Mutations in a minibinder against a Methanolacinia MarR family transcriptional regulator

Target sequence: MQDILNKDIPLGGLFSIIYRSRNIYLNNSMNTTGLSQGQVFALITLSKENNITQDRIAELFYLDKGTVARAVRKLEDSGYICRTQDPDNRRAHRLSLTEKGEKILPYIKEIANKWDKDVCKGFSPEDLDKFNSLLRTICERSLLSAMEVPGYGDRL

Starting binder sequence: SFDDFFEQNLLIQFLLEQIIDVYEEGLDLDELRRLLDQFFDVAWLDPDYSEVRQEYQAIRASGTDDEEGLRAIVEALIEVRRRMRQ

In silico complex, binder last:
Amino acid sequence: MQDILNKDIPLGGLFSIIYRSRNIYLNNSMNTTGLSQGQVFALITLSKENNITQDRIAELFYLDKGTVARAVRKLEDSGYICRTQDPDNRRAHRLSLTEKGEKILPYIKEIANKWDKDVCKGFSPEDLDKFNSLLRTICERSLLSAMEVPGYGDRL
Amino acid sequence: SFDDFFEQNLLIQFLLEQIIDVYEEGLDLDELRRLLDQFFDVAWLDPDYSEVRQEYQAIRASGTDDEEGLRAIVEALIEVRRRMRQ
């Protein structure tokens, strides 16, 4: 593989390399789970609020009930979630993680954490704090720059 | 944290998956419009979808977001996803 890093890469090129290489890492890592990225989103969402109803999910994300039912059914069919009847409302079902769902979540979370650790390995806490501060400022300026492009970021 | 990590991108992919499911399983045009509205609102910074977003906004503004118009938008999104995964 050619060394794609040289001293002439401008700042935008460095960000593009980081963004795309991280996406490759995440996609390859998520494939080992057998879950799509949308399914990972749904599973993480369910982990934040235990025993949530389908109506509550629809409310949180402004989704149609049919949309939620389809997404929930796929996770249930794959064995990651199960439903129980709500004891306070027999027409409602509460969703919770199965043992399979509980086991896969730490693995998914480690995928993201591992990337951060690997790319930042060897830096001092002081260097990381300084880098993060500068990067945050660049992000803020970048967002402002995108909003100033005519028609882009204007009223949708 | 992890909880802040990827939530925007994961939501974009979740919404895209739901759009494709509605499209493939039978068209509820109102549900499809709501999903598309939400998708393009969340994905506003993503340049890979910017051309399709502009096309969608145009058909919504002109009232040509009928079945044929929405089908064209979804087919364009599928093509963008296909290119990004190759």

The target site is mostly helical, with a hydrophobic patch around Phe41, a polar stretch at Ser36 and Gln37, and charges at Lys48, Asp64, Arg70 and Lys74. The 86-residue binder meets it mainly through helices 1 and 2. All structures and binding outcomes here are computed, not measured. Mutations always refer to the binder, and each step is compared with the running best, initially the starting design.

Step 1. V22R and R34Y replace a helix 1 valine grazing target Arg70 and a helix 2 arginine salt-bridged to target Asp64. Predicted affinity turns out lower. Arg22 takes over the bridge, and Tyr34 rests against Asp64 while hydrogen-bonding to the target Tyr62 backbone. Hydrogen bonds to target Thr67 and Phe61 disappear, perhaps outweighing these gains.

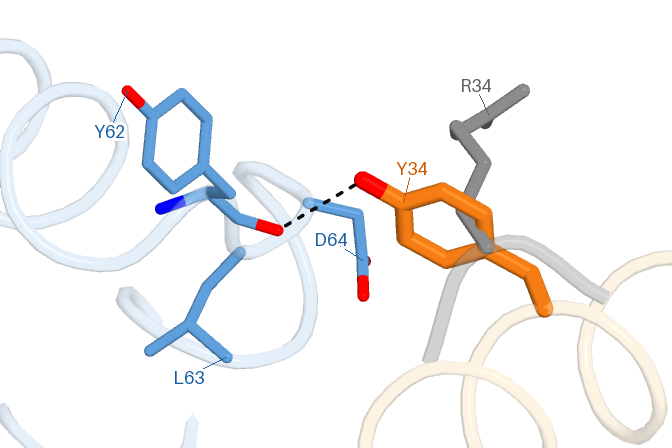
R34Y beside target Tyr62, Leu63 and Asp64, with the old side chain gray, the new one orange and target residues blue. Here and below, any dashes link polar atoms that lie close in one sampled model; only those that persist from model to model count as bonds in the text.

Step 2. E17L and E31N remove two carboxylates: Glu17 (helix 1) hydrogen-bonds to target Ser36 and the Gly38 backbone, while Glu31 (helix 2) engages target Thr67 and Arg70. This binder is expected to bind far less tightly, and no reliable pose emerges. Leucine's side chain cannot hydrogen-bond and asparagine cannot form a salt bridge, so either could be responsible.

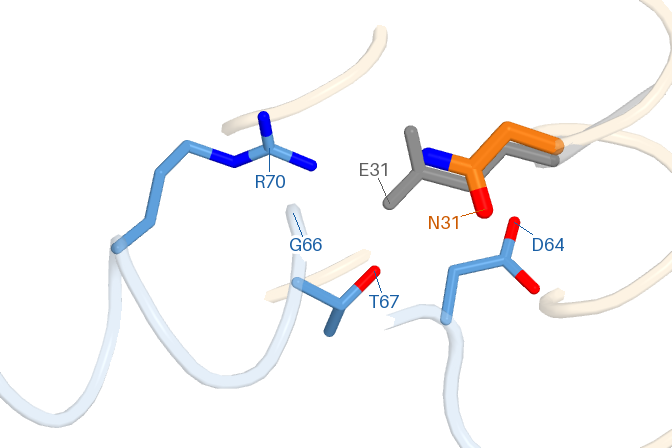
E31N overlaid on the earlier pose, near target Asp64, Thr67 and Arg70.

Step 3. F2A and F5R replace N-terminal phenylalanines lacking steady target contacts, and R53D alters a helix 3 arginine skimming target Tyr152. The model expects essentially unaltered binding. Ala2 and Arg5 remain unengaged, while Asp53 pairs with target Arg155, a bridge that may be too peripheral to matter. The starting design stays.

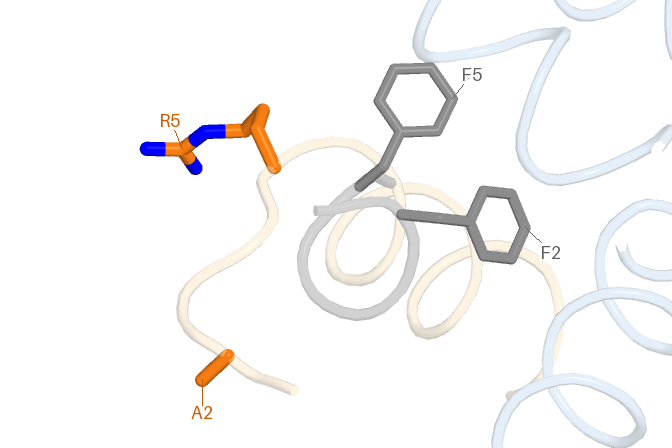
F2A and F5R, with the old binder overlaid on the new pose and no target residue close enough to draw.

Step 4. Q13Y and Q18R change helix 1 glutamines lying against target Gln37 and Thr67, respectively. The mutations severely compromise predicted affinity, leaving the binder without a dependable placement. Larger side chains may crowd this polar stretch, and Arg18 could be repelled by target Arg70.

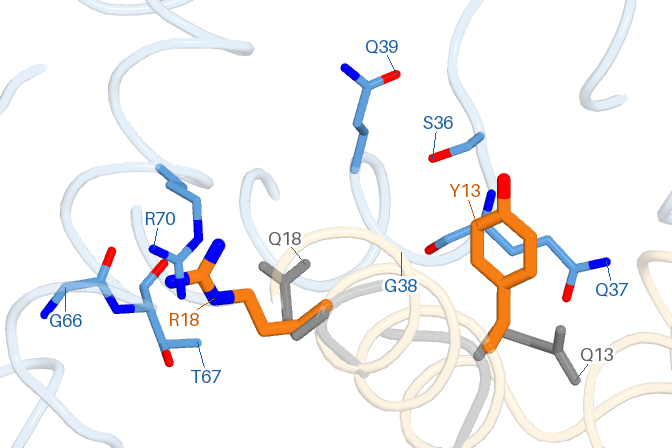
Q13Y and Q18R overlaid on the earlier pose, near target Gln37, Thr67 and Arg70.

Step 5. F6L, N9Q and V22L alter helix 1, where the old residues respectively lean on target Leu26, hydrogen-bond to Gln37 and graze Arg70. Predicted affinity goes up, and this becomes the running best. Leu6 only brushes target Leu26 and Ala112, Gln9 loses the hydrogen bond, and Leu22 still grazes Arg70. Binder Arg53 settles against target Tyr152. These contacts hardly explain the gain, although all three new residues generally favor helices more than their predecessors.

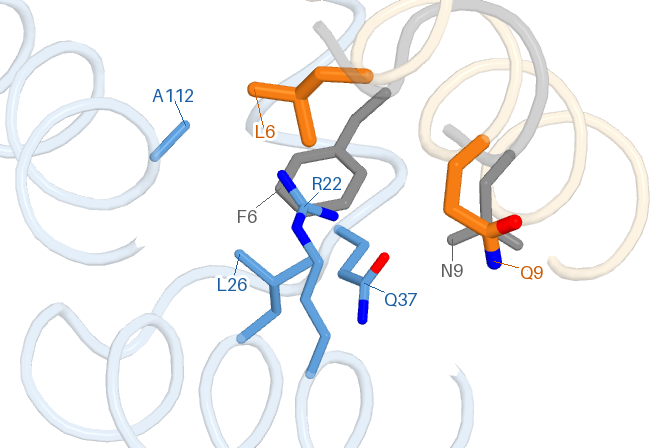
F6L and N9Q with target Arg22, Leu26, Gln37 and Ala112.

Step 6. D41K changes a helix 2 aspartate just reaching target Arg155, and D48S a helix 3 aspartate now bonded to target Tyr19 and Arg20. Modelled affinity turns out about the same, and neither is kept. Lys41 skims target Leu156 and Ser48 has no lasting partner, suggesting that the Asp48 contacts are dispensable.

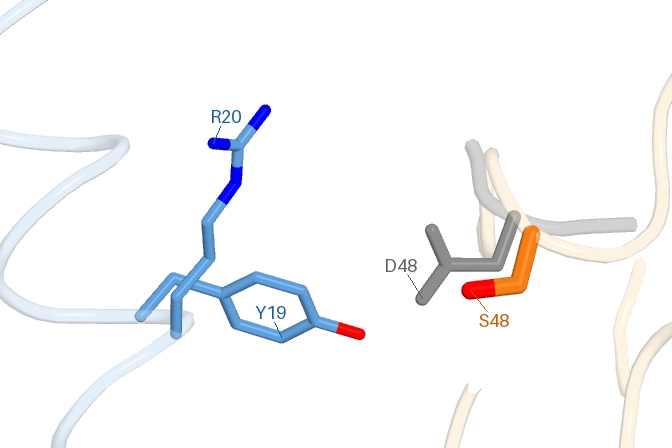
D48S with target Tyr19 and Arg20.

Step 7. E17Q neutralizes the glutamate bonded to target Ser36 and Gly38, while D48R reverses the charge facing target Arg20. The binder is predicted to bind far less tightly and finds no convincing pose. Since Asp48 appears dispensable, suspicion falls on Gln17, a weaker hydrogen-bond acceptor than glutamate, though repulsion at Arg48 remains possible.

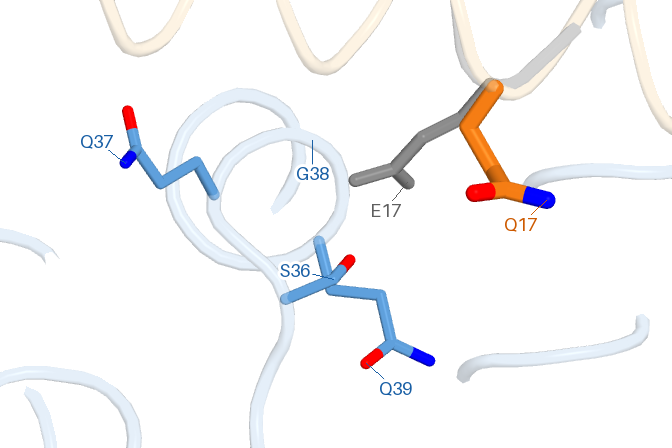
E17Q overlaid on the earlier pose, beside target Ser36 through Gln39.

Step 8. F2Q, E7R and Q13K replace residues that respectively contact target Arg22 and Asp116, salt-bridge to Lys48, and lie against Gln37. The model expects greatly diminished binding and cannot place the binder with confidence. Arg7 would face a like charge at target Lys48, but the other mutations may contribute.

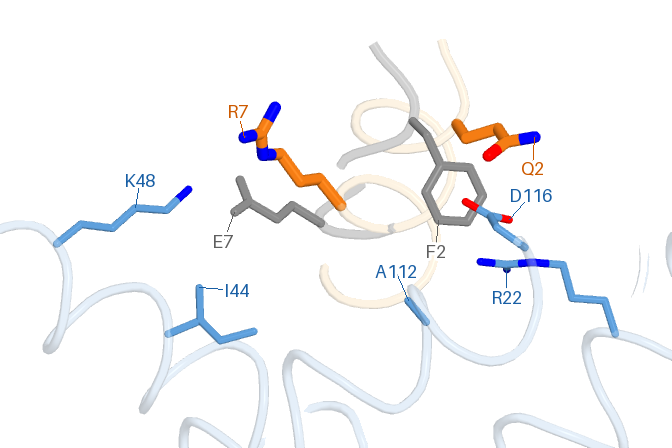
F2Q and E7R overlaid on the earlier pose, near target Arg22, Lys48 and Asp116.

Step 9. Q13K, L15I and E25R alter helix 1 residues that rest on target Gln37, skim Leu63 and skim Arg70, respectively. They sharply compromise predicted affinity, and no trustworthy pose results. Lys13 is shared with step 8 and may be at fault, but branched Ile15 could strain the helix and Arg25 could repel target Arg70.

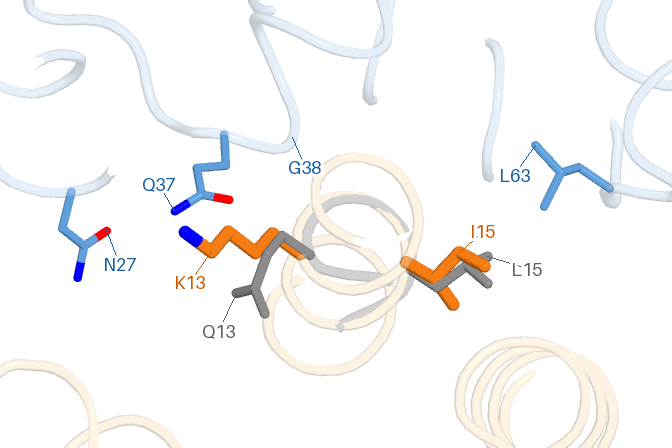
Q13K and L15I overlaid on the earlier pose, near target Gln37 and Leu63.

Step 10. E31A and R34K change helix 2, where Glu31 bonds to target Thr67 and Arg70 and Arg34 pairs with target Asp64. Predicted affinity goes down. Neither replacement holds a steady contact. Alanine has no polar group to offer, and lysine, although positive, may lack the reach and forked geometry needed for Asp64.

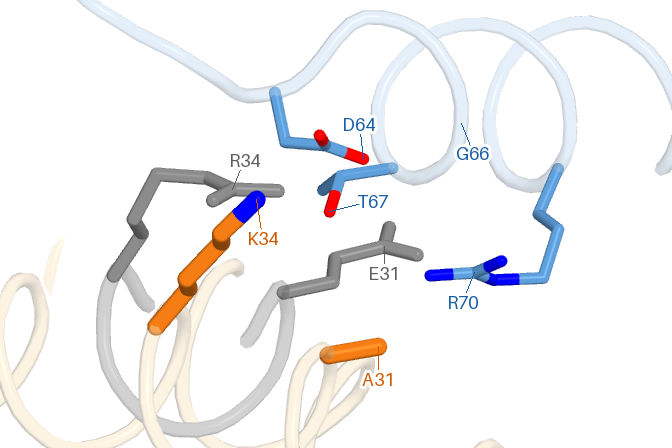
E31A and R34K with target Asp64, Thr67 and Arg70.

Step 11. E7Y replaces the helix 1 glutamate salt-bridged to target Lys48, and Q38R the helix 2 glutamine bonded to the target Phe61 backbone. Computed affinity turns out higher, and both join the running best. Tyr7 lies across target Phe41, Ile44 and Thr45, hydrogen-bonding to the last. Arg38 keeps the backbone bond and adds contact with target Tyr62. Covering more nonpolar surface plausibly repays the lost bridge, though the mutations' shares cannot be separated.

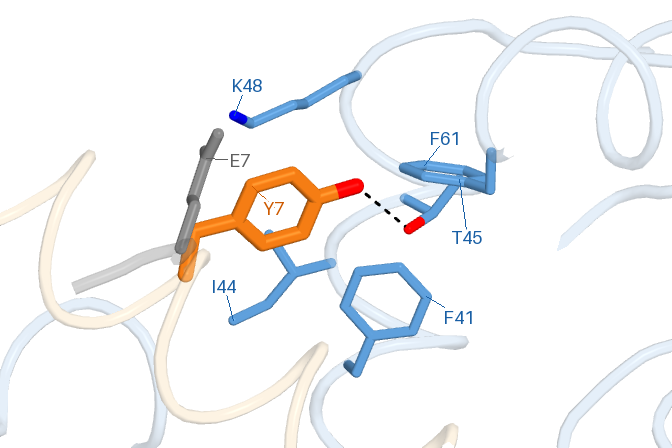
E7Y with target Phe41, Ile44, Thr45, Lys48 and Phe61.

Step 12. L10K changes a helix 1 leucine nestled among target Met30, Gln37, Val40 and Phe41, and R38K the arginine contacting target Phe61 and Tyr62. The binder is expected to bind far less tightly. Lys10 hydrogen-bonds to Gln37 but loses Met30, Lys38 loses Tyr62, and binder Glu17 releases target Ser36. Placing a charge in a hydrophobic pocket is the likeliest cost.

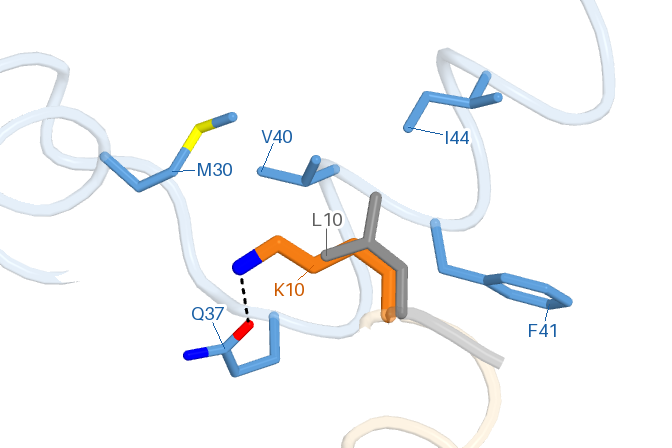
L10K among target Met30, Gln37, Val40 and Phe41.

Step 13. D41E lengthens an aspartate now salt-bridged to target Arg155, and R60K changes a helix 3 arginine with no regular partner. The model expects roughly unaltered binding, so neither is retained. Glu41 trades the bridge for contact with target Leu156, and Lys60 stays free, again suggesting that contacts with the target's tail matter little.

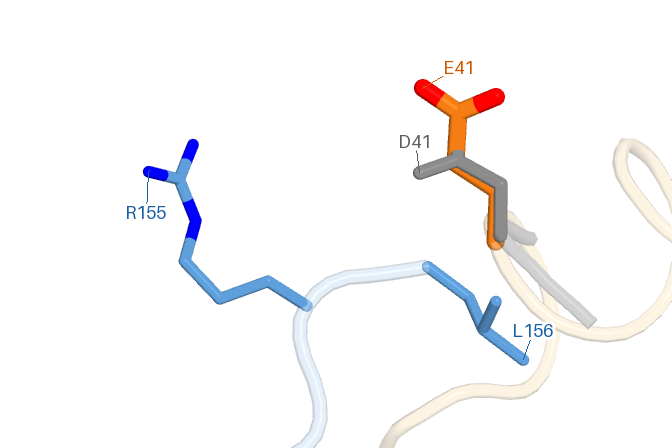
D41E with target Arg155 and Leu156.

Step 14. E17D shortens the glutamate bonded to target Ser36 and Gly38, and Q18P replaces the glutamine against target Thr67. These mutations heavily compromise predicted affinity, with no credible pose. Aspartate may fall short of its partners, while proline probably disrupts helix 1.

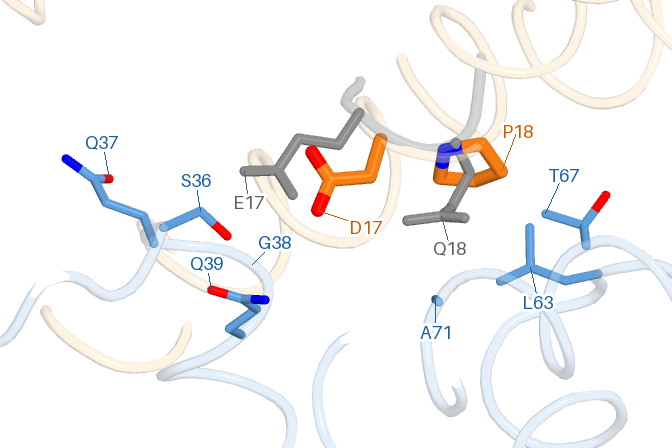
E17D and Q18P near target Ser36, Gly38 and Thr67.

Step 15. D21Y and E31F put aromatic rings in place of acids paired with target Lys74 and Arg70, respectively. Predicted affinity drops steeply, and the binder's position becomes uncertain. Neither ring can form a salt bridge, and their bulk may fit this charged edge poorly.

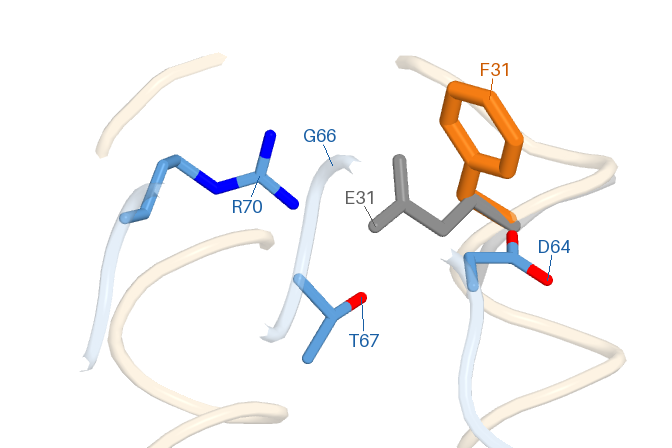
E31F overlaid on the earlier pose, near target Asp64, Thr67 and Arg70.

Step 16. L11F enlarges a helix 1 leucine touching target Phe41 and Phe61, while D41E again replaces the partner of target Arg155. Modelled affinity turns out higher, and both enter the running best. Phe11 contacts the same two rings, and Glu41 forms a backbone hydrogen bond with target Tyr152. Because D41E brings no gain in step 13, fuller aromatic packing by Phe11 is the likelier cause.

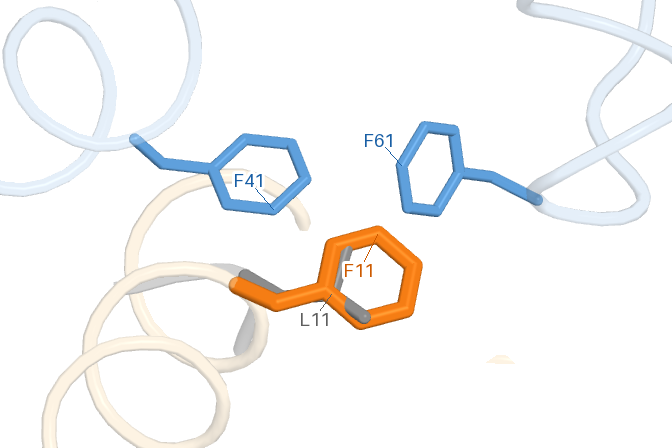
L11F with target Phe41 and Phe61.

Step 17. D21E lengthens the aspartate paired with target Lys74, and R85Q changes a helix 4 arginine without steady target contact. The binder is predicted to bind about as tightly as the running best, which stays. Glu21 preserves the bridge and lies along Lys74, while Gln85 remains unengaged. Charge seems more important than length at position 21.

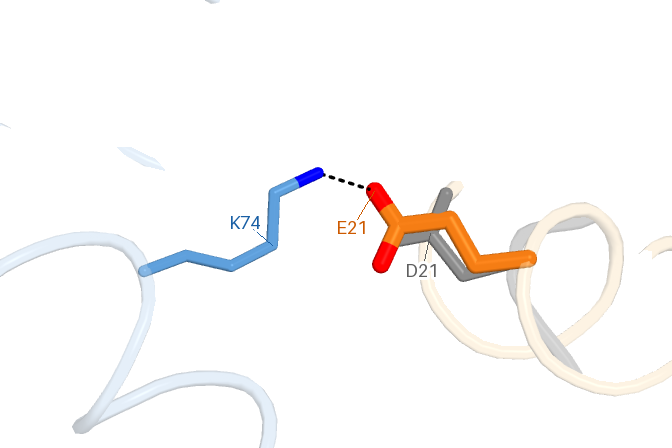
D21E with target Lys74.

Step 18. F2I, E31L and R38M replace residues that respectively contact target Ile44 and Lys109, Thr67 and Arg70, and Phe61 and Tyr62. The model expects greatly diminished binding. The binder adopts a different pose, with Ile2 on target Met30, Leu31 skimming Met147 and Glu148, and Met38 against Leu143 and Met147. Losing helix 2's polar anchors probably allows the shift.

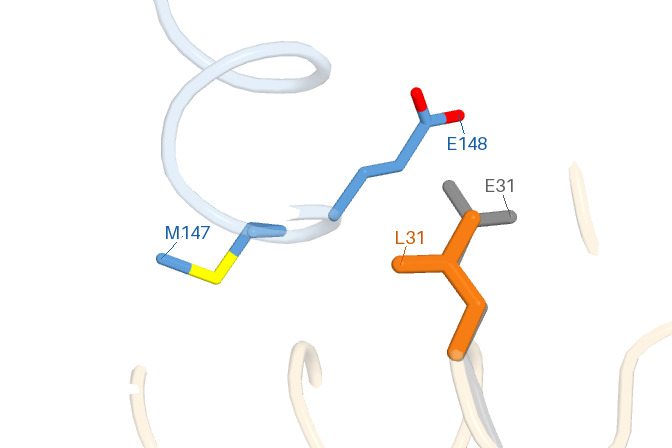
E31L near target Met147 and Glu148, with the old binder overlaid on the new pose.

The best design overall comes from step 16 and carries F6L, E7Y, N9Q, L11F, V22L, Q38R and D41E. It is predicted to bind far better than the start, with a confidently modelled interface.

Final binder sequence: SFDDFLYQQLFIQFLLEQIIDLYEEGLDLDELRRLLDRFFEVAWLDPDYSEVRQEYQAIRASGTDDEEGLRAIVEALIEVRRRMRQ

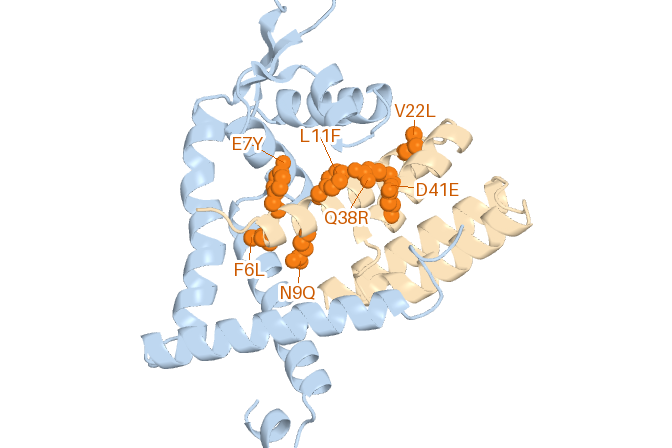
The final complex, with the target pale blue, the binder pale orange and side chains that differ from the start as orange spheres.

The predictions favor a binder that covers target Phe41 and its neighbors with large hydrophobic side chains: Tyr7, Leu10, Phe11 and the never-varied Phe14. Tyrosine suits position 7 because it can also hydrogen-bond to target Thr45.

Around this core, they favor binder Glu17 at target Ser36 and Gly38, an acid at position 21 for target Lys74, and Glu31 at target Thr67 and Arg70. Binder Arg34 suits target Asp64, and Arg38 suits target Phe61 and Tyr62. Glutamines are best kept at binder positions 13 and 18, while positions 41, 53, 60 and 85 appear tolerant.

Although mutations are only tested in combination, the predictions argue against a charge at position 10, proline within helix 1, positive residues facing the target's lysines and arginines, and any of the replacements tried for Glu17 or Glu31.